# A helical minibinder against a Vibrio DUF2730 family protein

The surface that the binder covers is built mostly from helices of the target, a DUF2730 family protein from Vibrio, with a few loop residues alongside. It is rich in arginine, interspersed with aromatic, aliphatic and polar side chains. The binder, 83 residues long, lays two helices against it. Every structure and binding outcome described here comes from prediction, and none from measurement.

Target sequence: MAGNAVNWTYVAVATANAVIAVSGWVYASKTQDSRAKRQAKNSESGRLIDKVEELFDSLVEHINDDWDSDEAIRNSYQKRVAMISKLRFLMIKIHEVDSSLPSIDHDVLKDLRKLLTNDVKASNLVKNQTVARVISNSERLLTKYSKKFD

Starting binder sequence: SPLVEDYRIRRGQNSLVMTQIRGEIRDVQEALAKVRAAGPGSPEAQAEIATLRKELAFLREELRERQEQDRELLEAEEAAAAA

In silico complex, binder last:
């Protein structure tokens, strides 16, 4: 008759083990979903931040190529204005993807507008100073994005 | 006349930048309107409004500086044309 009796100790242990297993599975599943969402967000914002770095590299290359004559500087004015607009767009998109990252950095945009769209004279001195200030603005902005990933 | 033409080109270039700044001002004003329409009562909404107002003030100052440059270029153009 022992095989017909309900063993309530065994039922209690089995029930507790099932609750533990289900709870562990639910916790692991929710943790994995949060990690996947965070990784997707970090990947997209990282891609956009890479585009910001590429844009600054393009600015440096443009200055190195075109600051040899006043005509070349004047003829590329609209290109530089457009590159500043693209930078602003990327800043907006980065913040839209990850709201913990800073929004528009108006100091960087103002500095770049002054640097690239005021009266610029062709000279090696002005070229080198302009490159140094573009790099300084790049480092200032990218540091703000790096702090959020620390 | 080459001097006059140079001032005219520089005024046109500066006008392009002023148009860019005016577009940014419009974007900030639209963002302000959205936060206010969504219910500005929370501390988070008030902090966002304060941030947007600071950005707007910053852009308006930059625009004012560019408008002053335009006036200076116009005066220089007129002086060059009179010579």
């Amino acid at each position: 008759m022992a095989g017909n009796a309900v063993n309530w100790t065994y039922v209690a242990v089995a029930t507790a083990n099932a609750v533990i297993a289900v709870s562990g599975w639910v916790y692991a599943s929710k943790t994995q979903d949060s990690r996947a969402k965070r990784q997707a967000k970090n990947s997209e914002s990282g891609r956009l931040i890479d585009k910001v770095e590429e844009l600054f590299d393009s600015l440096v290359e443009h200055i190195n190529d075109d600051w040899d004559s006043d005509e070349a500087i004047r003829n590329s004015y609209q290109k530089r204005v457009a590159m500043i607009s693209k930078l602003r767009f990327l800043m907006i998109k980065i913040h839209e993807v990850d709201s913990s990252l800073p929004s528009i950095d108006h100091d960087v945009l103002k500095d770049l507008r002054k640097l690239l769209t005021n009266d610029v004279k062709a000279s090696n001195l002005v070229k080198n100073q302009t490159v140094a200030r573009v790099i300084s603005n790049s480092e200032r902005l990218l540091t703000k994005y790096s702090k959020k990933f620390d | 006349s080459p001097l006059v033409e140079d001032y005219r080109i520089r005024r046109g270039q500066n006008s392009l930048v002023m148009t860019q700044i005016r577009g940014e001002i419009r974007d900030v004003q639209e963002a302000l309107a959205k936060v206010r329409a969504a219910g500005p009562g929370s501390p988070e909404a008030q902090a966002e409004i304060a941030t947007l107002r600071k950005e707007l003030a910053f852009l308006r100052e930059e625009l004012r500086e560019r408008q002053e440059q335009d006036r200076e270029l116009l005066e220089a153009e007129e002086a060059a044309a009179a010579a």

Each variant is made from, and compared with, the best design so far, called the reference. All mutations are in the binder. Among the residues discussed, those numbered below 70 belong to the binder and those above 70 to the target.

## The acidic side chains facing Arg88, Lys110 and Arg113

With Glu62Trp, the predicted interface is far worse than that of the reference, here the starting design. Glu62, on the binder's second helix, packs against the target's Lys110 and forms a salt bridge with Arg113. Tryptophan is bulky and uncharged, so it cannot supply that bridge. The variant has no reliably modelled binding position, which leaves the roles of charge and size unresolved.

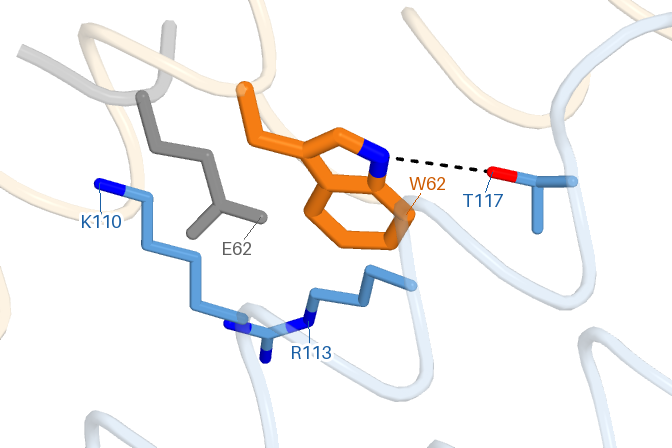
Glu62Trp beside the target's Lys110, Arg113 and Thr117, with the old side chain in gray, the new one in orange and target residues in blue. In every panel, a dashed line is a polar contact in that particular model; the description keeps to bonds found in a majority of the models.

Adding Glu24Gln to the binder is predicted to weaken binding. Glu24, on the first helix, packs against the target's Arg88 and forms salt bridges with both Arg88 and Arg113. Glutamine keeps the packing and a hydrogen bond to Arg113, but the bridges go, as does a distant one between the binder's Asp6 and the target's Arg74. Since the two side chains are nearly the same shape, charge is the likely difference.

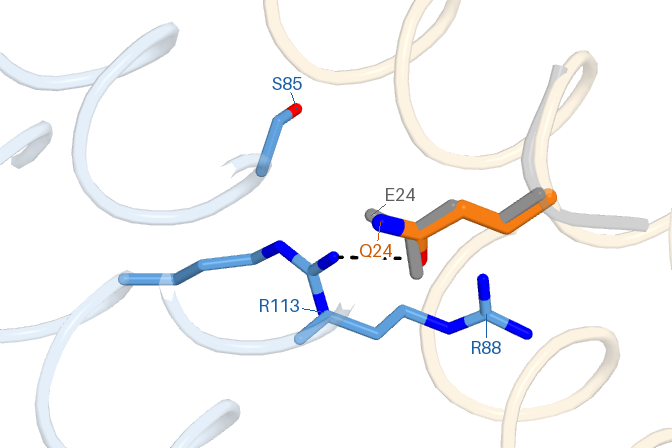
Glu24Gln with the target's Ser85, Arg88 and Arg113, the old binder laid onto the new pose.

The Glu24Ala variant is also expected to bind more weakly than the reference. Alanine still rests against the target's Arg88, but it has no polar group to offer either arginine. Packing alone does not seem to replace the carboxylate.

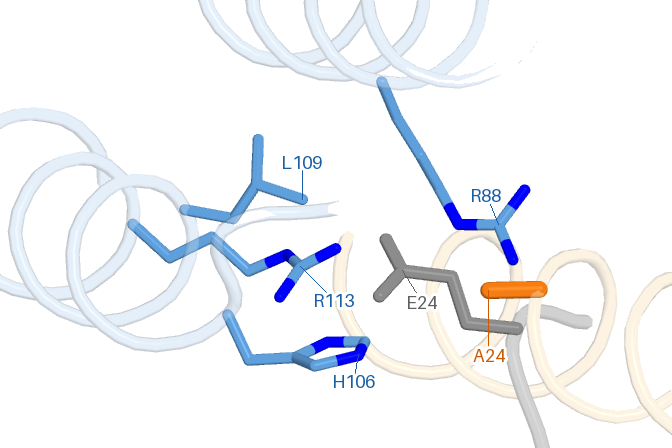
Glu24Ala with the target's Arg88, His106, Leu109 and Arg113.

If the binder takes on Glu61Asp, its predicted engagement with the target is essentially preserved. Position 61, on the second helix, only grazes the target's Lys110 with either acid. Shortening so peripheral a side chain while keeping its charge presumably changes little, and the reference stays as it is.

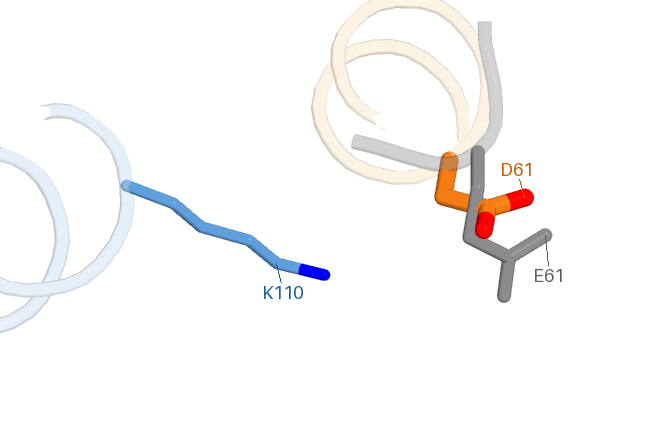
Glu61Asp near the target's Lys110.

## The first helix, from Tyr77 to Arg88

The modelled interface of Gln13Trp is about as good as that of the reference. Gln13 lies against the target's Tyr77 and shares a backbone hydrogen bond with it. Tryptophan gives up that bond but packs against both Tyr77 and Arg74. The broader contact may offset the lost bond, and the mutation is not carried forward.

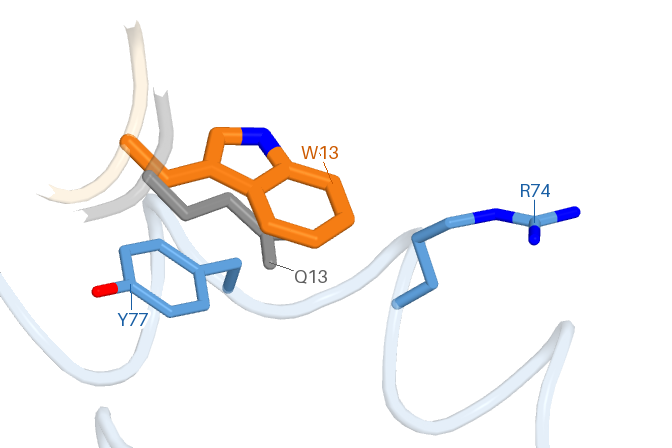
Gln13Trp with the target's Arg74 and Tyr77.

Introducing Gln13Val + Gln20Leu is predicted to make binding weaker. Val13 packs against the target's Tyr77 and Thr117, without the earlier backbone hydrogen bond. Gln20 hydrogen-bonds to Ser85, Arg113 and the backbone of Val81, whereas Leu20 merely brushes Val81 and Ser85. The binder's Val17 also loses its packing on Tyr77, and Ile21 its packing on Arg113. A hydrocarbon side chain among polar partners is a plausible cause, but the effects of the two mutations cannot be separated.

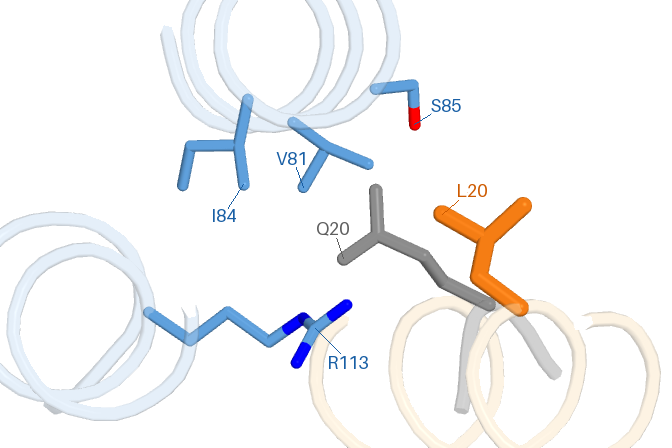
Gln20Leu with the target's Val81, Ile84, Ser85 and Arg113.

The Glu24His variant is predicted to show weaker binding than the reference. Histidine packs against the target's Arg88 but forms neither of glutamate's salt bridges, and the Asp6 bridge to Arg74 is lost again. Amide, methyl and imidazole side chains all fall short here, which points to the negative charge they lack.

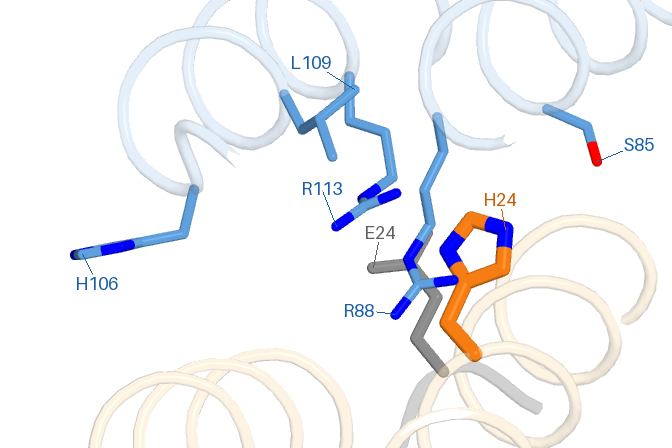
Glu24His with the target's Ser85, Arg88, His106, Leu109 and Arg113.

## The patch around His106

With Glu55Lys + Phe58Asp, the binder's predicted engagement is greatly enhanced. Both positions lie on the second helix. Glu55 packs against the target's His106, which Lys55 scarcely reaches. Phe58 covers His106, Asp107 and Lys110, while Asp58 sits close to the like charge of Asp107. These local changes do not explain the gain.

Elsewhere, the binder's Glu24 gains a hydrogen bond to His106 and packing against His106 and Leu109. At the far end of the interface, the salt bridges from Asp6 to Arg74 and from Arg10 to Asp119 disappear, along with the backbone bond between Gln13 and Tyr77. Removing the large ring may let the binder settle differently, although neither mutation can be credited alone. The double mutant becomes the reference.

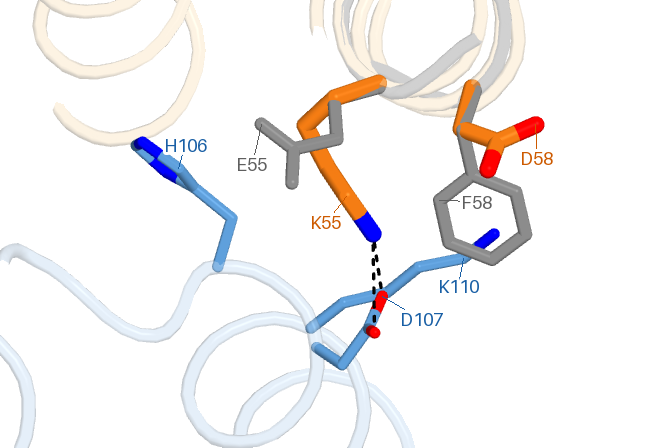
Glu55Lys + Phe58Asp with the target's His106, Asp107 and Lys110, the old binder laid onto the new pose.

## The middle of the first helix

For Val17Ala + Glu24Lys, the computed interface is far worse than that of the reference. Val17 packs against the target's Tyr77, Arg113 and Thr117, while Glu24 now bridges to Arg113 and contacts His106 and Leu109. The variant shrinks the first side chain and reverses the charge of the second, and no dependable arrangement of the complex emerges. Lysine beside an arginine should be unfavorable, but this pair does not show how much each mutation costs.

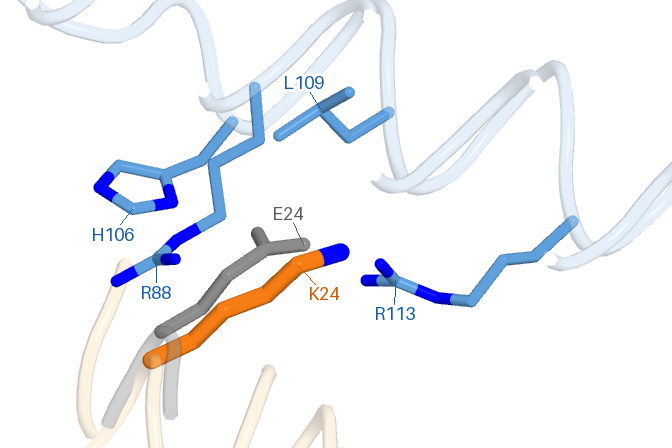
Glu24Lys with the target's Arg88, His106, Leu109 and Arg113, the variant laid onto the earlier design's pose.

Adding Val17Ala alone is predicted to make binding much weaker. Alanine hardly reaches the target's Tyr77, Arg113 and Thr117, against which valine fits. The Asp6 and Arg10 salt bridges return, and Gln13 gains a hydrogen bond to the backbone of Arg74, yet these do not compensate. Filling this central space appears to matter more than polar contacts at the edge. Because Val17Ala is so costly by itself, the preceding variant gives no separate verdict on Lys24.

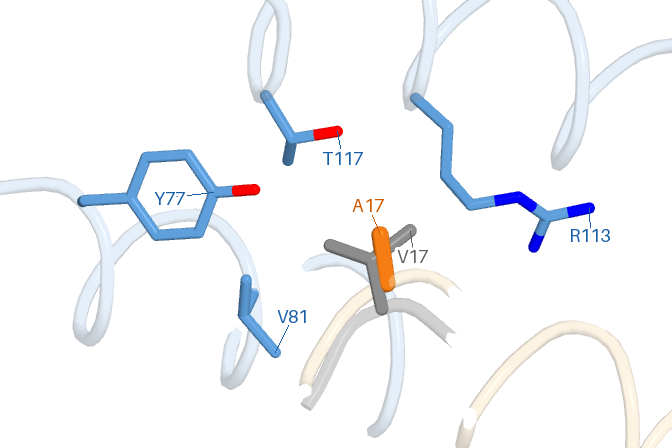
Val17Ala with the target's Tyr77, Val81, Arg113 and Thr117.

The Ile21Leu variant is expected to bind more weakly than the reference. Both isomers pack against the target's Arg113, and the binder's Gly23 even gains a backbone hydrogen bond to Arg88. The contacts do not account for the decline, though isoleucine's branching near the backbone may give a closer fit.

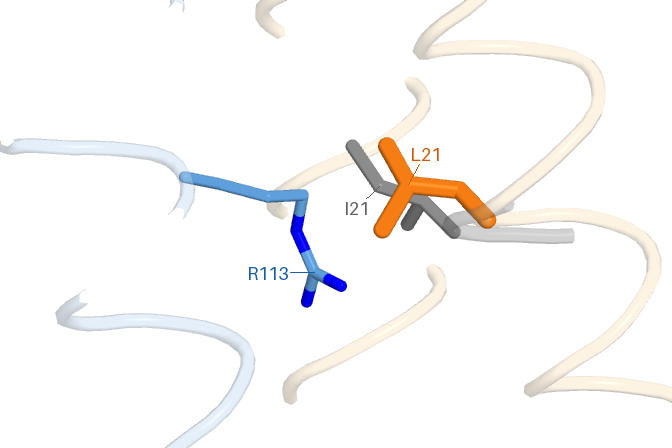
Ile21Leu against the target's Arg113.

## The second helix, between Asn118 and His106

If the binder takes on Glu62Asn, its engagement is predicted to be severely impaired. In the reference, Glu62 forms a salt bridge with the target's Arg113. Asparagine is shorter and neutral, and the variant cannot be placed on the target with confidence. Since a small polar residue fares as poorly as tryptophan, loss of the carboxylate is a better common explanation than crowding.

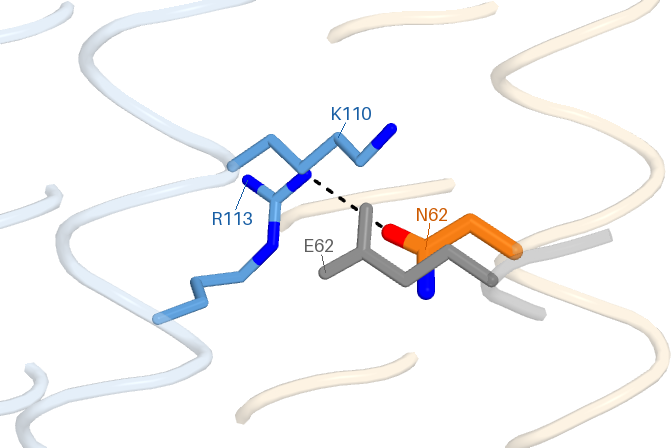
Glu62Asn with the target's Lys110 and Arg113.

The predicted interface for Glu62Trp + Gln69Tyr is far worse than that of the reference. The bridge from position 62 to the target's Arg113 is again removed, while tyrosine replaces a glutamine in only marginal contact with Asn118. No trustworthy binding position results. Glu62Trp alone has the same effect on the starting design, so all that can be said of Tyr69 is that it provides no rescue.

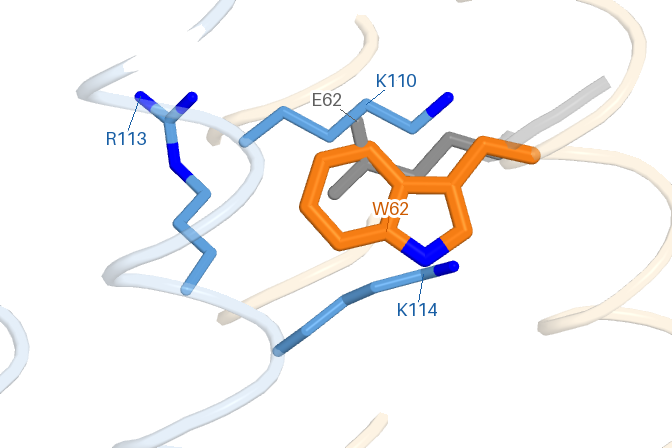
Glu62Trp with the target's Lys110, Arg113 and Lys114.

Adding Lys55Ser should make binding tighter in the modelled complex. Lys55 makes only glancing contact with the target's His106, whereas serine packs against it, and the binder's Glu62 regains its packing on Lys110. A short side chain may allow the second helix to approach more closely. Ser55 is carried forward, with Asp58, into the new reference.

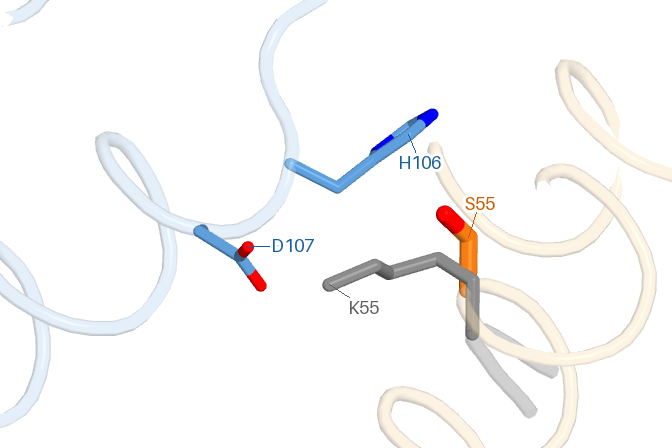
Lys55Ser with the target's His106 and Asp107.

## The first helix and the target's arginines

The Gln20Asp variant is predicted to show stronger binding than the reference. Gln20 packs against the target's Ile84 and hydrogen-bonds to Ser85, Arg113 and the backbone of Val81. Aspartate exchanges these contacts for salt bridges with Arg88 and Arg113, and a second acid one helical turn from Glu24 plausibly suits this concentration of positive charge.

The surrounding packing shifts too. The binder's Leu16 gains contact with Val81, Glu24 with Ile104, and Asp27 with Ile92. Meanwhile Glu24 and Val28 lose packing on His106, and Asp27 on Ile104. This variant becomes the reference.

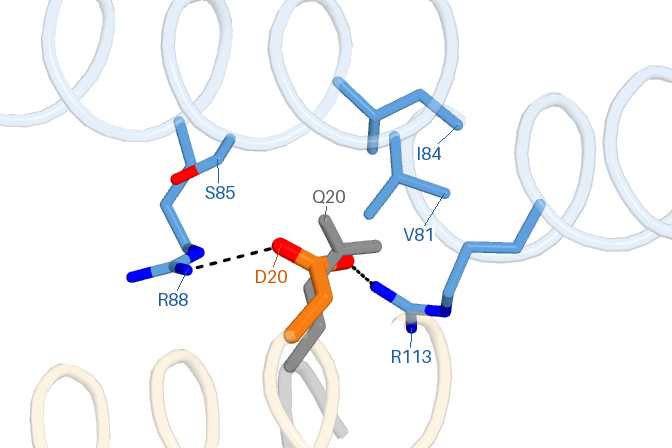
Gln20Asp with the target's Val81, Ile84, Ser85, Arg88 and Arg113.

If the binder takes on Glu24Ile, its computed engagement is sharply impaired. Glu24 here packs against the target's Arg88, Ile104 and Leu109, hydrogen-bonds to His106 and bridges to Arg113. Despite those hydrophobic neighbors, isoleucine keeps only the packing on Arg88. The binder's Asp20 also loses both its salt bridges, and Asp27 its contact with Ile92, suggesting that Glu24 helps hold the adjacent acids in place.

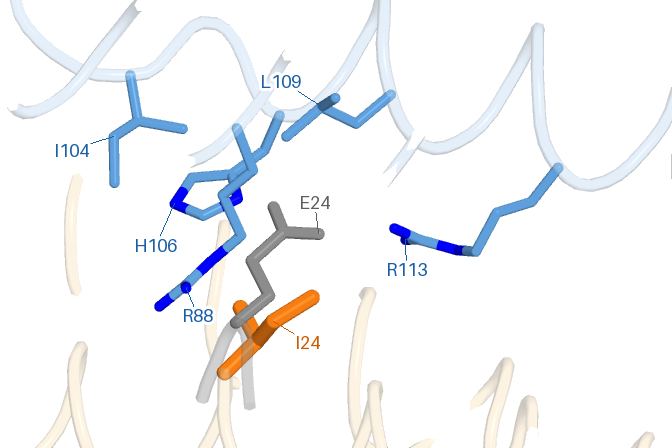
Glu24Ile with the target's Arg88, Ile104, His106, Leu109 and Arg113.

With Ile9Met, the predicted interface is about equal to that of the reference. Either side chain packs against the target's Arg74, near the beginning of the binder's first helix. This edge position seems to accept a branched or a flexible hydrophobic residue, and Ile9 stays.

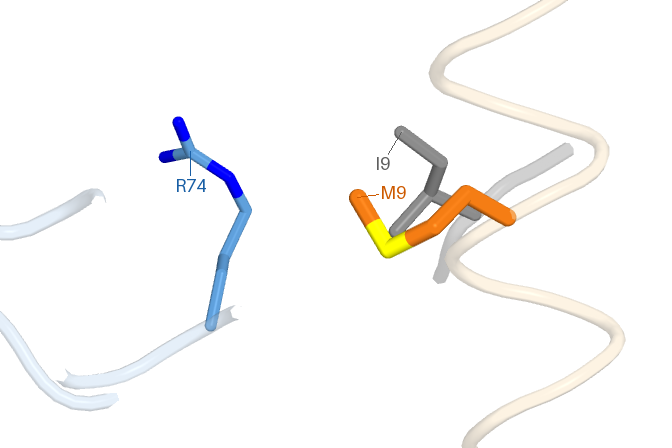
Ile9Met against the target's Arg74.

## What this target wants from a binder

The best design overall differs from the start by Gln20Asp + Glu55Ser + Phe58Asp. Its interface is modelled with confidence, and it is predicted to bind far better than the starting design.

Final binder sequence: SPLVEDYRIRRGQNSLVMTDIRGEIRDVQEALAKVRAAGPGSPEAQAEIATLRKSLADLREELRERQEQDRELLEAEEAAAAA

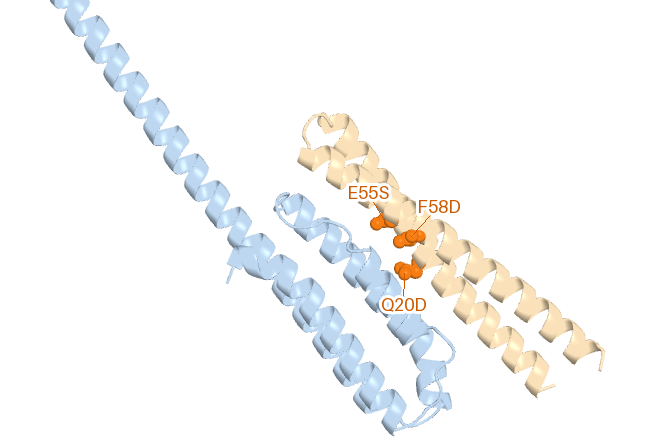
The whole final complex, with the target in pale blue, the binder in pale orange and the side chains that differ from the start as orange spheres.

Above all, the predictions favor carboxylates around the target's Arg113 and Arg88. The binder's Asp20, Glu24 and Glu62 all bridge to Arg113, while Asp20 and Asp27 bridge to Arg88. Glutamate outperforms every replacement tried at positions 24 and 62, and aspartate improves on glutamine at position 20.

They also favor well-fitted hydrophobic side chains beside these charges: Val17 against the target's Tyr77 and Thr117, and Ile21 against Arg113. Facing His106, serine is preferred to lysine at position 55. Asp58 belongs to the favored combination despite its nearness to Asp107, but its own contribution is never isolated.

Binder positions 9, 13 and 61 tolerate the single mutations tried without gaining from them. The salt bridges from Arg10 to the target's Asp119 and from Lys34 to Glu96, and the hydrogen bonds from Arg66 to Thr117 and Asn118, are present in the final model but are not tested directly. The changes to avoid, according to the predictions, are removing the charge at position 24 or 62, shrinking Val17, and exchanging Ile21 for leucine.